# Refining a nanobody against a bacterial nucleotidyl transferase domain protein

The target is a bacterial polymerase nucleotidyl transferase domain-containing protein.

Target sequence: MPVRSLNSSVMGWPNRDQVEAALRRWVGQITQPPTSLQAVGYFGSYARNEAGVGSDLDLVIIVDHSDAPPYMRSHRWNLHHLPVPTEAIVYTQAEWQHLQQSQSRFAQTLATETIWVFPEGVDE

Starting nanobody, numbered sequentially along the chain: EVQLVESGGGVVQPGRSLRLSCAASGFTLRYWPMHWVRQAPGKGLEWIGNIQNTGTTEYNPSLKSLVTISRDDSTNTLYLQMNSLRAEDTAIYYCARQSVVTGKLKYWGKGTLVTVSS

Folding the sequences together gives this model.
């Protein structure tokens, strides 16, 4: 790989504070009354403060109801406005409560690891 | 600081209607599922119903023909309309905010007393 083609600049990869600020702005843009959106949080490497170059943002989103199958739900939002590649898992409130009542390791990870950014004070 | 303050309680005759208010401060009401719960003297808590952030409501089946939950987002206030009041509706009435993460009713008001008496 030619060093000169890469030496002109190195693009900084967004840190957790930058990604969280962008996520809060994005949530503000997608919240419209009435809205089914109940909560937005992130987990994974950004939540553990372990993100590096190339890290994705992993979102968990809770809605009150959805007529869409799970794999289609995130398509209603434009995740490309976020500063890193972003994927979202979208649960209905009922599905989220059912998941949290399970004893799966994934449910425990989400319960402990997720940093919630919407609504304000969700973890209080 | 999250605060919920119920008002509108008092002594009312059987058969009358009453609207209770729940003024919310420290948070934006419409983002949160909100509930009304009551406790009659010497009895446990009885769930009345909820309103979701979309405005969709759900009611205790035993009460659904008698109550209506609404909110006014511009005043950050939740309401409970109660009709055809009976002596057994005598209770302390609470509004509560549901945690969307745990599903529990974590923040409660101090309640407002409704006494249905002739």
């Amino acid at each position: 790989m030619p060093v000169r083609s890469l030496n002109s600049s190195v693009m900084g990869w967004p840190n957790r504070d930058q990604v969280e600020a962008a996520l809060r702005r994005w949530v503000g843009q997608i919240t419209q009354p009435p809205t089914s959106l109940q909560a937005v949080g992130y987990f994974g490497s950004y939540a553990r403060n372990e993100a590096g170059v190339g890290s994705d943002l992993d979102l968990v989103i809770i809605v009150d109801h959805s007529d869409a199958p799970p794999y289609m739900r995130s398509h209603r939002w434009n995740l490309h406005h976020l500063p890193v590649p972003t994927e979202a898992i979208v649960y209905t409130q009922a599905e989220w409560q059912h998941l949290q009542q399970s004893q799966s390791r994934f449910a425990q990870t989400l319960a402990t690891e997720t940093i919630w950014v919407f609504p304000e004070g969700v973890d209080e | 600081e999250v605060q919920l303050v119920e008002s509108g309680g008092g002594v009312v005759q059987p058969g009358r209607s009453l609207r209770l208010s729940c003024a919310a401060s420290g948070f934006t009401l419409r983002y949160w599922p909100m509930h009304w719960v009551r406790q009659a003297p010497g009895k446990g808590l009885e769930w009345i119903g909820n309103i979701q952030n979309t405005g969709t409501t759900e009611y205790n089946p035993s009460l659904k023909s008698l109550v209506t939950i609404s909110r006014d987002d511009s005043t950050n206030t939740l309401y409970l309309q109660m009709n055809s009041l009976r002596a057994e509706d005598t209770a302390i009435y609470y509004c509560a905010r549901q945690s969307v993460v745990t599903g529990k009713l974590k923040y409660w008001g101090k309640g407002t007393l409704v006494t249905v008496s002739s």

Every structure and binding effect described here is a computational prediction, not a measurement.

## The three CDR loops

The first design combines N53P+V100A, in the binder's CDR2 and CDR3. The starting nanobody has no reliable pose, so neither old residue has assignable contacts. Engineered into it, the pair loosens predicted binding. The pose remains uncertain, and neither change can be blamed individually.

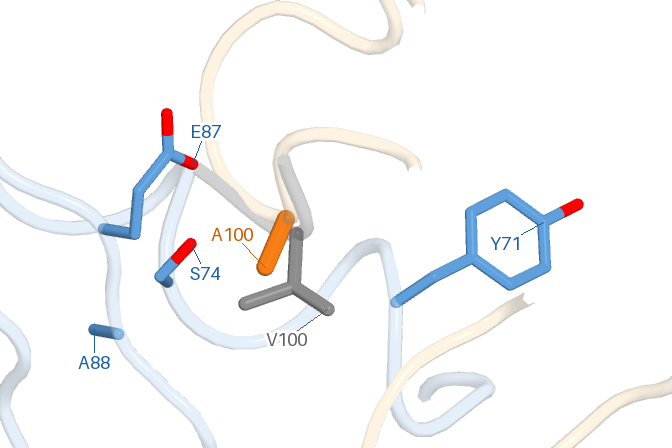
V100A near target Y71, S74 and E87, with the old binder laid onto the new pose (old side chain gray, new orange, target blue). Each close-up shows one of several predicted models, with close polar atoms joined by dashes; the text follows the consensus of the predictions, so the two can differ.

Y31H+S99K changes the binder's CDR1 and CDR3, again at positions without known partners. The consequence is weakened binding in the prediction. No dependable interface emerges to explain why.

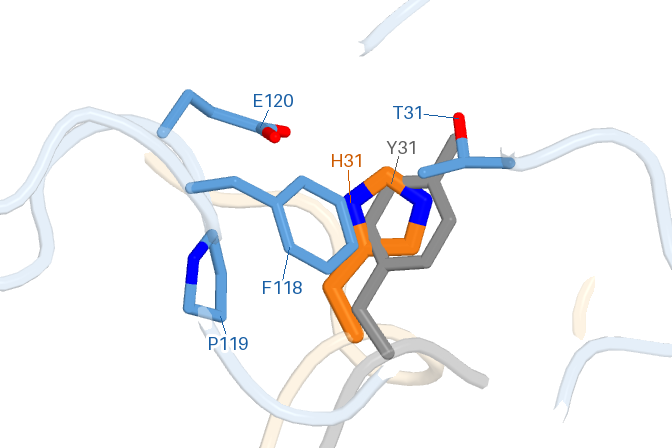
Y31H beside target T31, F118 and P119.

V100L lengthens the binder's CDR3 valine, whose contacts are undefined, by one carbon. Incorporating it is expected to reduce affinity. The extra hydrophobic bulk does not settle the nanobody onto a site.

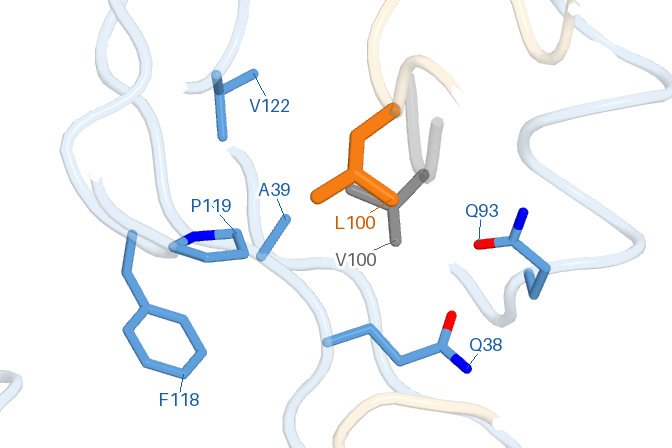
V100L among target Q38, Q93, F118 and P119.

S99K now comes alone, replacing the binder's small, unplaced serine with a long cation. Built into the starting sequence, it loosens modelled binding. Lysine is thus unfavorable here even without Y31H, though the uncertain pose offers no reason.

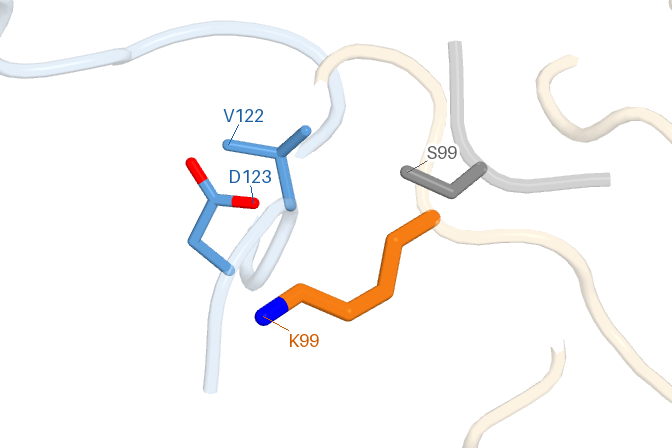
S99K near target V122 and D123.

Y31F+T54S removes a hydroxyl from CDR1 and a methyl from CDR2, at binder residues with no established contacts. The predicted consequence is greatly strengthened binding, and this becomes the best design so far.

There is now a well-defined pose. Binder F31 rests against target T31 and F118. Binder S54 makes a backbone-to-backbone hydrogen bond with target T35, lies against S36, and bonds to D64 through backbone and side chain. Phenylalanine plausibly suits the nonpolar patch, and serine the close approach to a polar loop, but the credit cannot be divided between them.

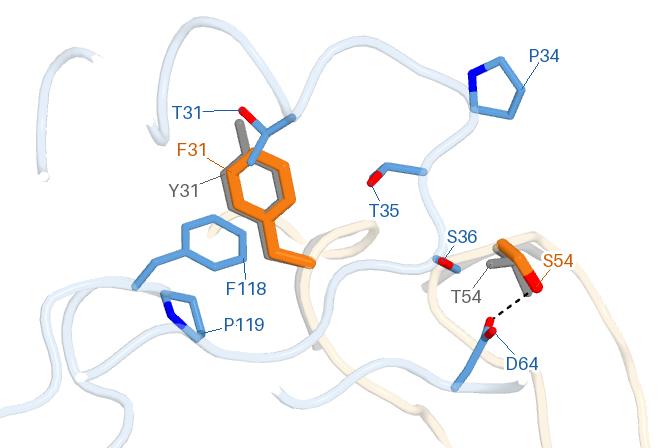
Y31F+T54S with target T31, T35, S36, D64 and F118.

## Around target W116 and Q38

V101D puts a charge in CDR3, where the binder's valine leans on target W116 and its backbone hydrogen-bonds to target W96. Incorporating it is predicted to reduce affinity sharply. The nanobody can no longer be placed reliably, probably because a carboxylate is costly to strip of water beside an aromatic surface.

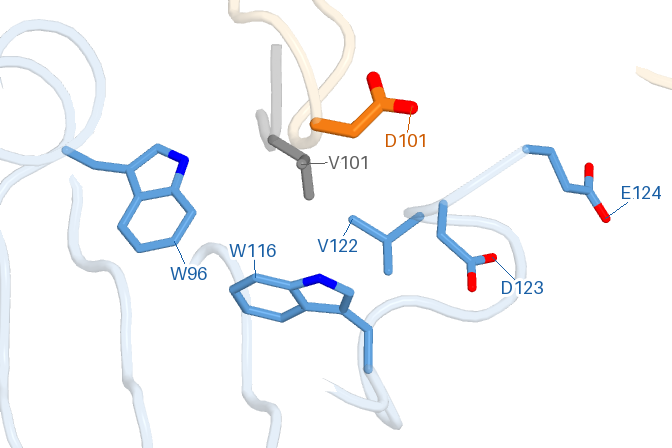
V101D laid onto the earlier pose, near target W96, W116 and V122.

Q52H replaces a CDR2 glutamine that hydrogen-bonds to target Q38 and touches target D64. Engineered into the best design so far, it loosens computed binding. Histidine still touches D64 but loses the Q38 bond, and binder S54 loses its backbone bond to D64. The shorter, stiffer side chain seems unable to reproduce the amide's geometry.

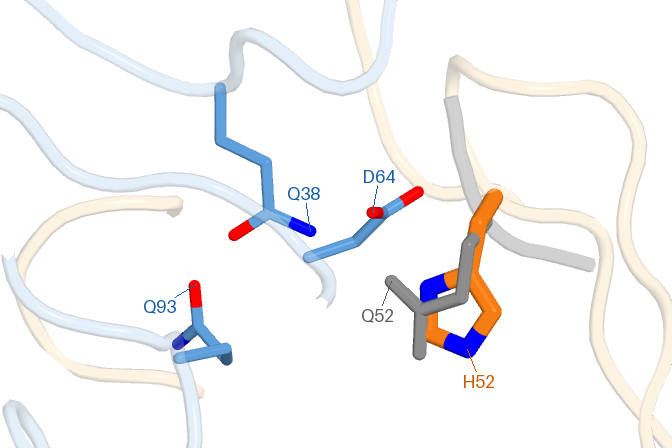
Q52H with target Q38, D64 and Q93.

R97L alters the base of CDR3, where the binder's arginine only grazes target G121. The result is weakened predicted binding. Leucine meets target V122, as do binder V2 and F27, and binder S99 gains a hydrogen bond to target E124. However, binder W32 leaves target G121. That loss may matter, but the contacts do not clearly explain the outcome.

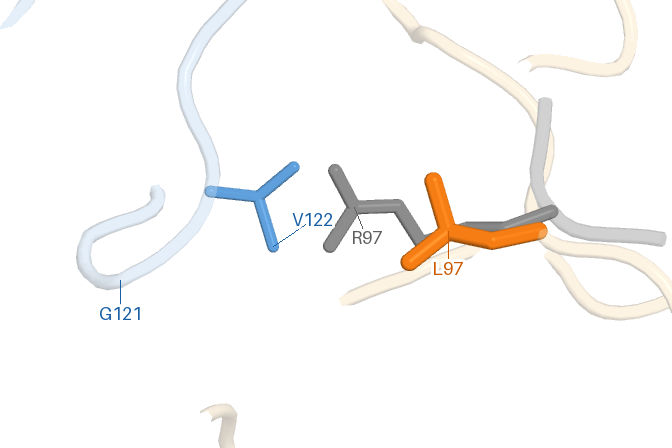
R97L beside target G121 and V122.

V101Y puts a large ring in place of the binder valine that engages target W96 and W116. Incorporating it is expected to cut affinity severely. Tyrosine keeps W116 and reaches target E124, but the backbone bond to W96 disappears, along with binder W32's contact with target G121. Taken with the aspartate result, this suggests a site for something both compact and nonpolar.

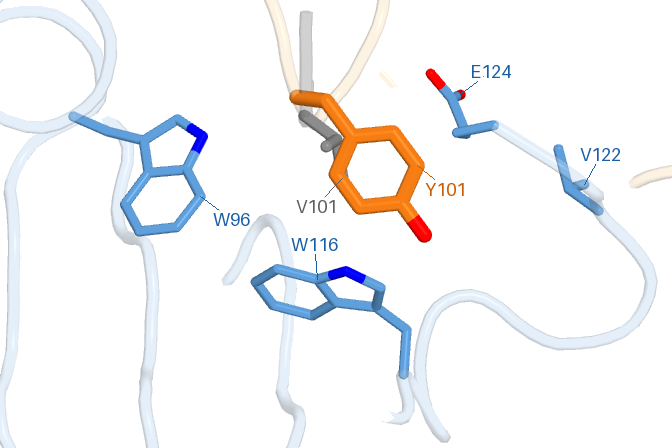
V101Y among target W96, W116, V122 and E124.

## The target segment from T31 to Q38

N53Y+Y107F changes two binder loops. In CDR2, N53 hydrogen-bonds to the backbone of target L37 and lies against Q38; in CDR3, Y107 just brushes target E124. Together the changes loosen predicted binding.

Binder Y53 bonds to the backbone of target T31 and contacts T31, T35 and L37, while binder F107 finds no lasting partner. Binder V100 gains contacts with target A39, Q93 and P119, but binder R30 loses target T31 and P33, and binder F31 also loses T31. The new tyrosine may be displacing CDR1, although its effect is not isolated.

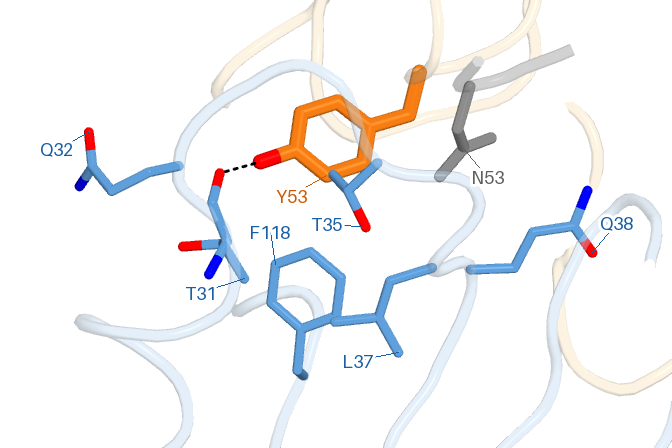
N53Y with target T31, T35, L37 and Q38.

N53R trades that same binder asparagine, with its bond to target L37, for a long, charged side chain. The computed consequence is greatly weakened binding. No trustworthy pose survives, so arginine is presumably hard to accommodate this close to the target's backbone.

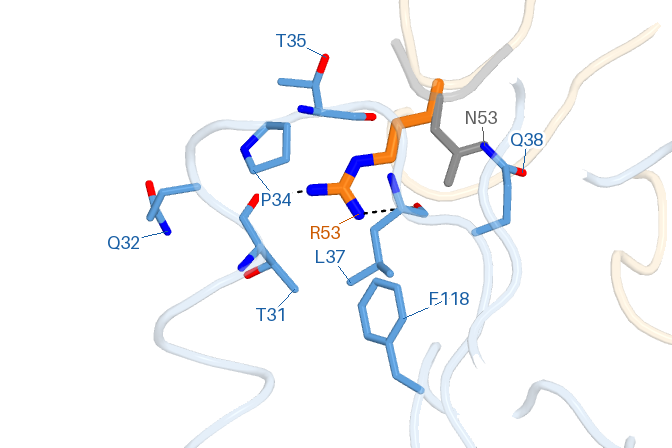
N53R near target T31, T35, L37 and Q38.

F31D replaces the CDR1 ring that sits against target T31 and F118. Incorporating it lowers predicted affinity. Aspartate retains F118 but loses T31, and binder S54 gives up its backbone bond to target D64. A small, charged group probably covers this patch less well than a phenyl ring.

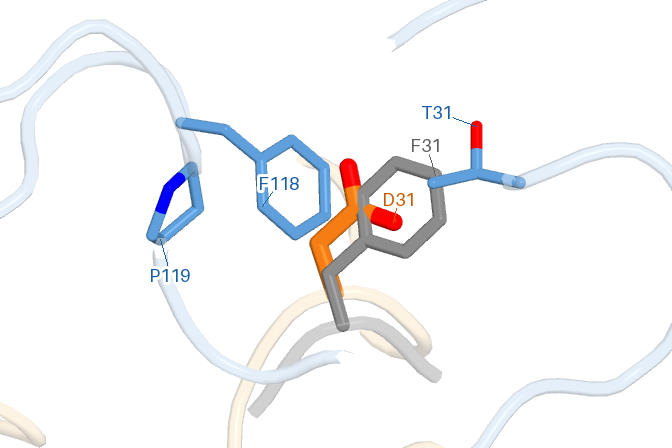
F31D beside target T31, F118 and P119.

S54Q+R97Y replaces the binder serine that engages target T35, S36 and D64, along with the arginine that skims target G121. Added to the best design so far, the pair loosens modelled binding drastically. The pose becomes unreliable. Glutamine may be too long for the serine's hydrogen-bond network, but R97Y could also be responsible.

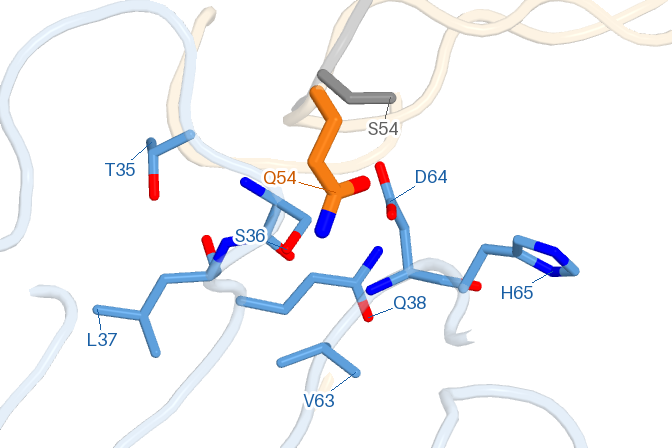
S54Q laid onto the earlier pose, near target T35, S36 and D64.

## The target's C-terminal tail and the Q38 patch

K106D reverses the charge of a CDR3 lysine that lies against target E124 and hydrogen-bonds to its backbone. The consequence is strengthened predicted binding, and the change is carried forward.

The aspartate has no persistent target contact. Instead, binder S99 now bonds to the backbone of target V122, and binder V101 packs against that valine. Removing a lysine beside an acidic tail looks unpromising, but releasing E124 may let the tail settle more favorably along CDR3.

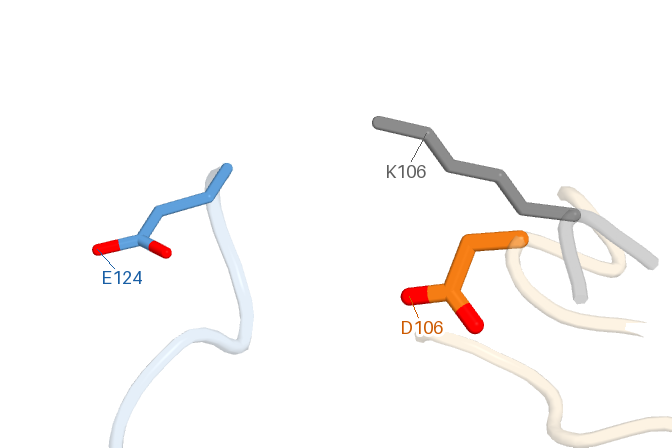
K106D with target E124.

Q52W replaces the binder glutamine that now hydrogen-bonds to target Q38 and Q93 and touches D64. Incorporating it is predicted to reduce affinity steeply. Tryptophan touches the same residues but hydrogen-bonds to none of them. Binder V100 gains target Q93 and P119, while binder S99 loses its bond to target V122. Bulk appears to be a poor substitute for polar pairing here.

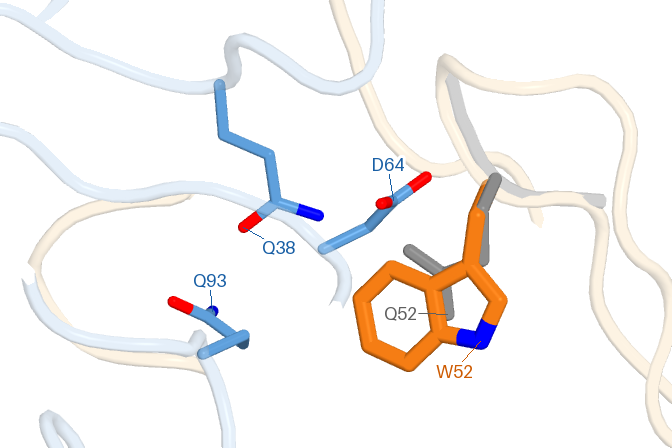
Q52W among target Q38, D64 and Q93.

N53S shortens the CDR2 asparagine that meets target L37 and Q38. Engineered into the best design so far, it greatly loosens computed binding. Serine keeps the bond to the L37 backbone and adds one to Q38, and binder V100 again gains target Q93 and P119. Yet binder Q52 loses its bond to Q93, and binder S99 its bond to target V122. A shift in the nanobody's seating may be the cause, since the local contacts alone do not explain so large a drop.

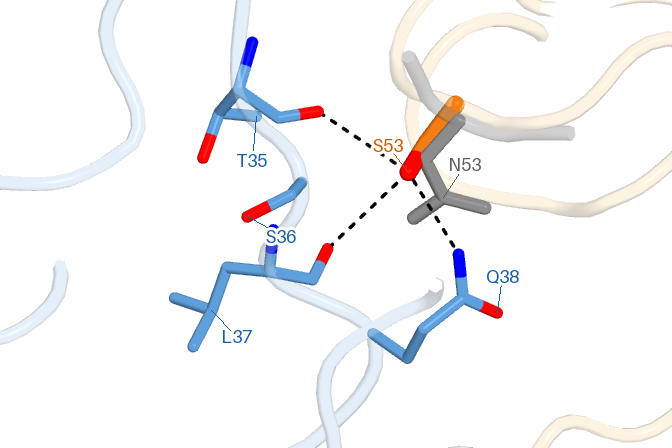
N53S beside target T35, S36, L37 and Q38.

S99N puts an amide in place of the CDR3 hydroxyl that bonds to the backbone of target V122. The predicted result is strengthened binding, making this the best design so far. Asparagine bonds to the same backbone, so the contacts do not account for the gain. It may offer better geometry without the length and charge of lysine, which was disfavored in the starting nanobody.

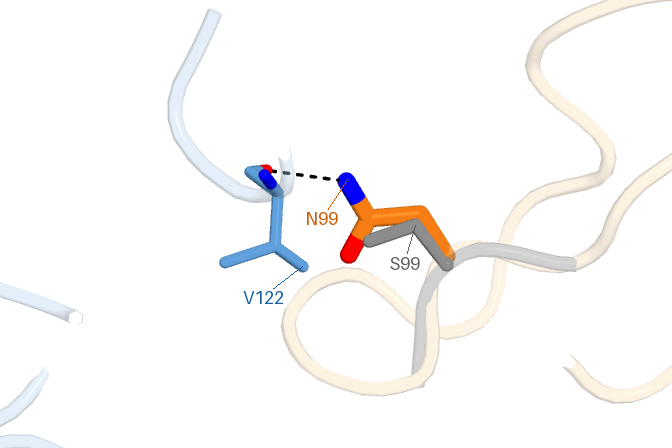
S99N with target V122.

Q52G removes the binder side chain that hydrogen-bonds to target Q38 and Q93. Incorporating it is expected to reduce affinity. Glycine makes no stable contact with the target. As with histidine and tryptophan, losing the glutamine's hydrogen bonding is the likely cost.

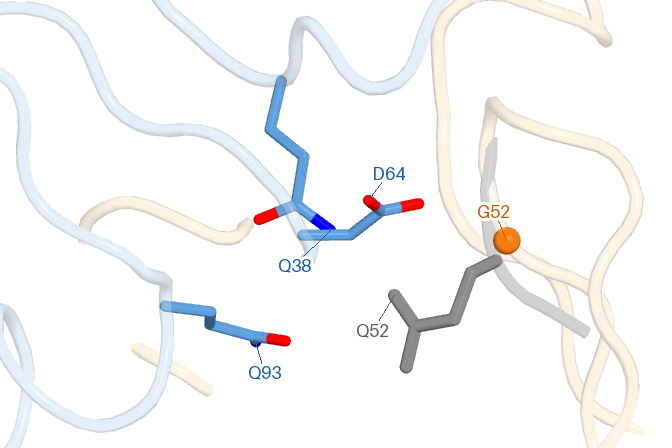
Q52G near target Q38, D64 and Q93.

## The interface as a whole

The best design overall carries Y31F+T54S+S99N+K106D. It has a confidently modelled interface and is predicted to bind far better than the starting nanobody.

Final sequence: EVQLVESGGGVVQPGRSLRLSCAASGFTLRFWPMHWVRQAPGKGLEWIGNIQNSGTTEYNPSLKSLVTISRDDSTNTLYLQMNSLRAEDTAIYYCARQNVVTGKLDYWGKGTLVTVSS

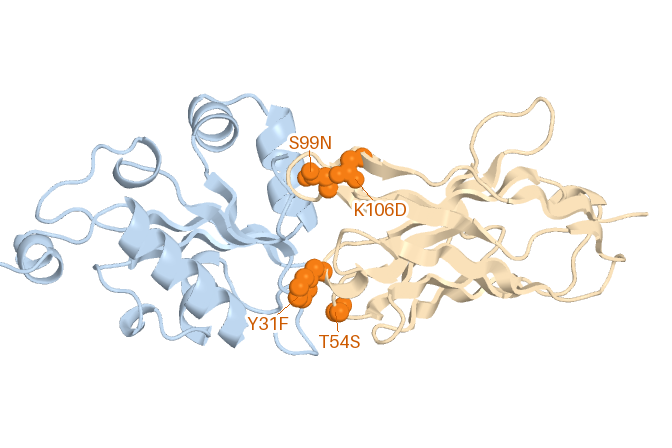
The final complex, with the target pale blue, the binder pale orange and side chains that differ from the start as orange spheres.

In CDR1, the predictions favor phenylalanine over aspartate at position 31, against target T31 and F118. Beside it, binder R30 holds target T31 and P33, and binder W32 covers target P119, G121 and V122, though neither position was varied.

In CDR2, they favor neutral polar side chains of closely matched length. Binder Q52 pairs with target Q38 and Q93, binder N53 with the backbone of target L37, and binder S54 with target T35 and D64, although the serine's benefit is seen only together with F31. Larger and smaller replacements at 52 and 53 are both disfavored.

In CDR3, they favor asparagine at 99 for the backbone of target V122, and a compact, nonpolar valine at 101 against target W116 and V122. Binder V100 stays against target Q38, arginine is preferred to leucine at 97, and aspartate at 106 seems to help indirectly. The changes to avoid are charge or bulk at binder positions 53 and 101, and those that gain new packing at the expense of the existing hydrogen bonds or CDR1 contacts.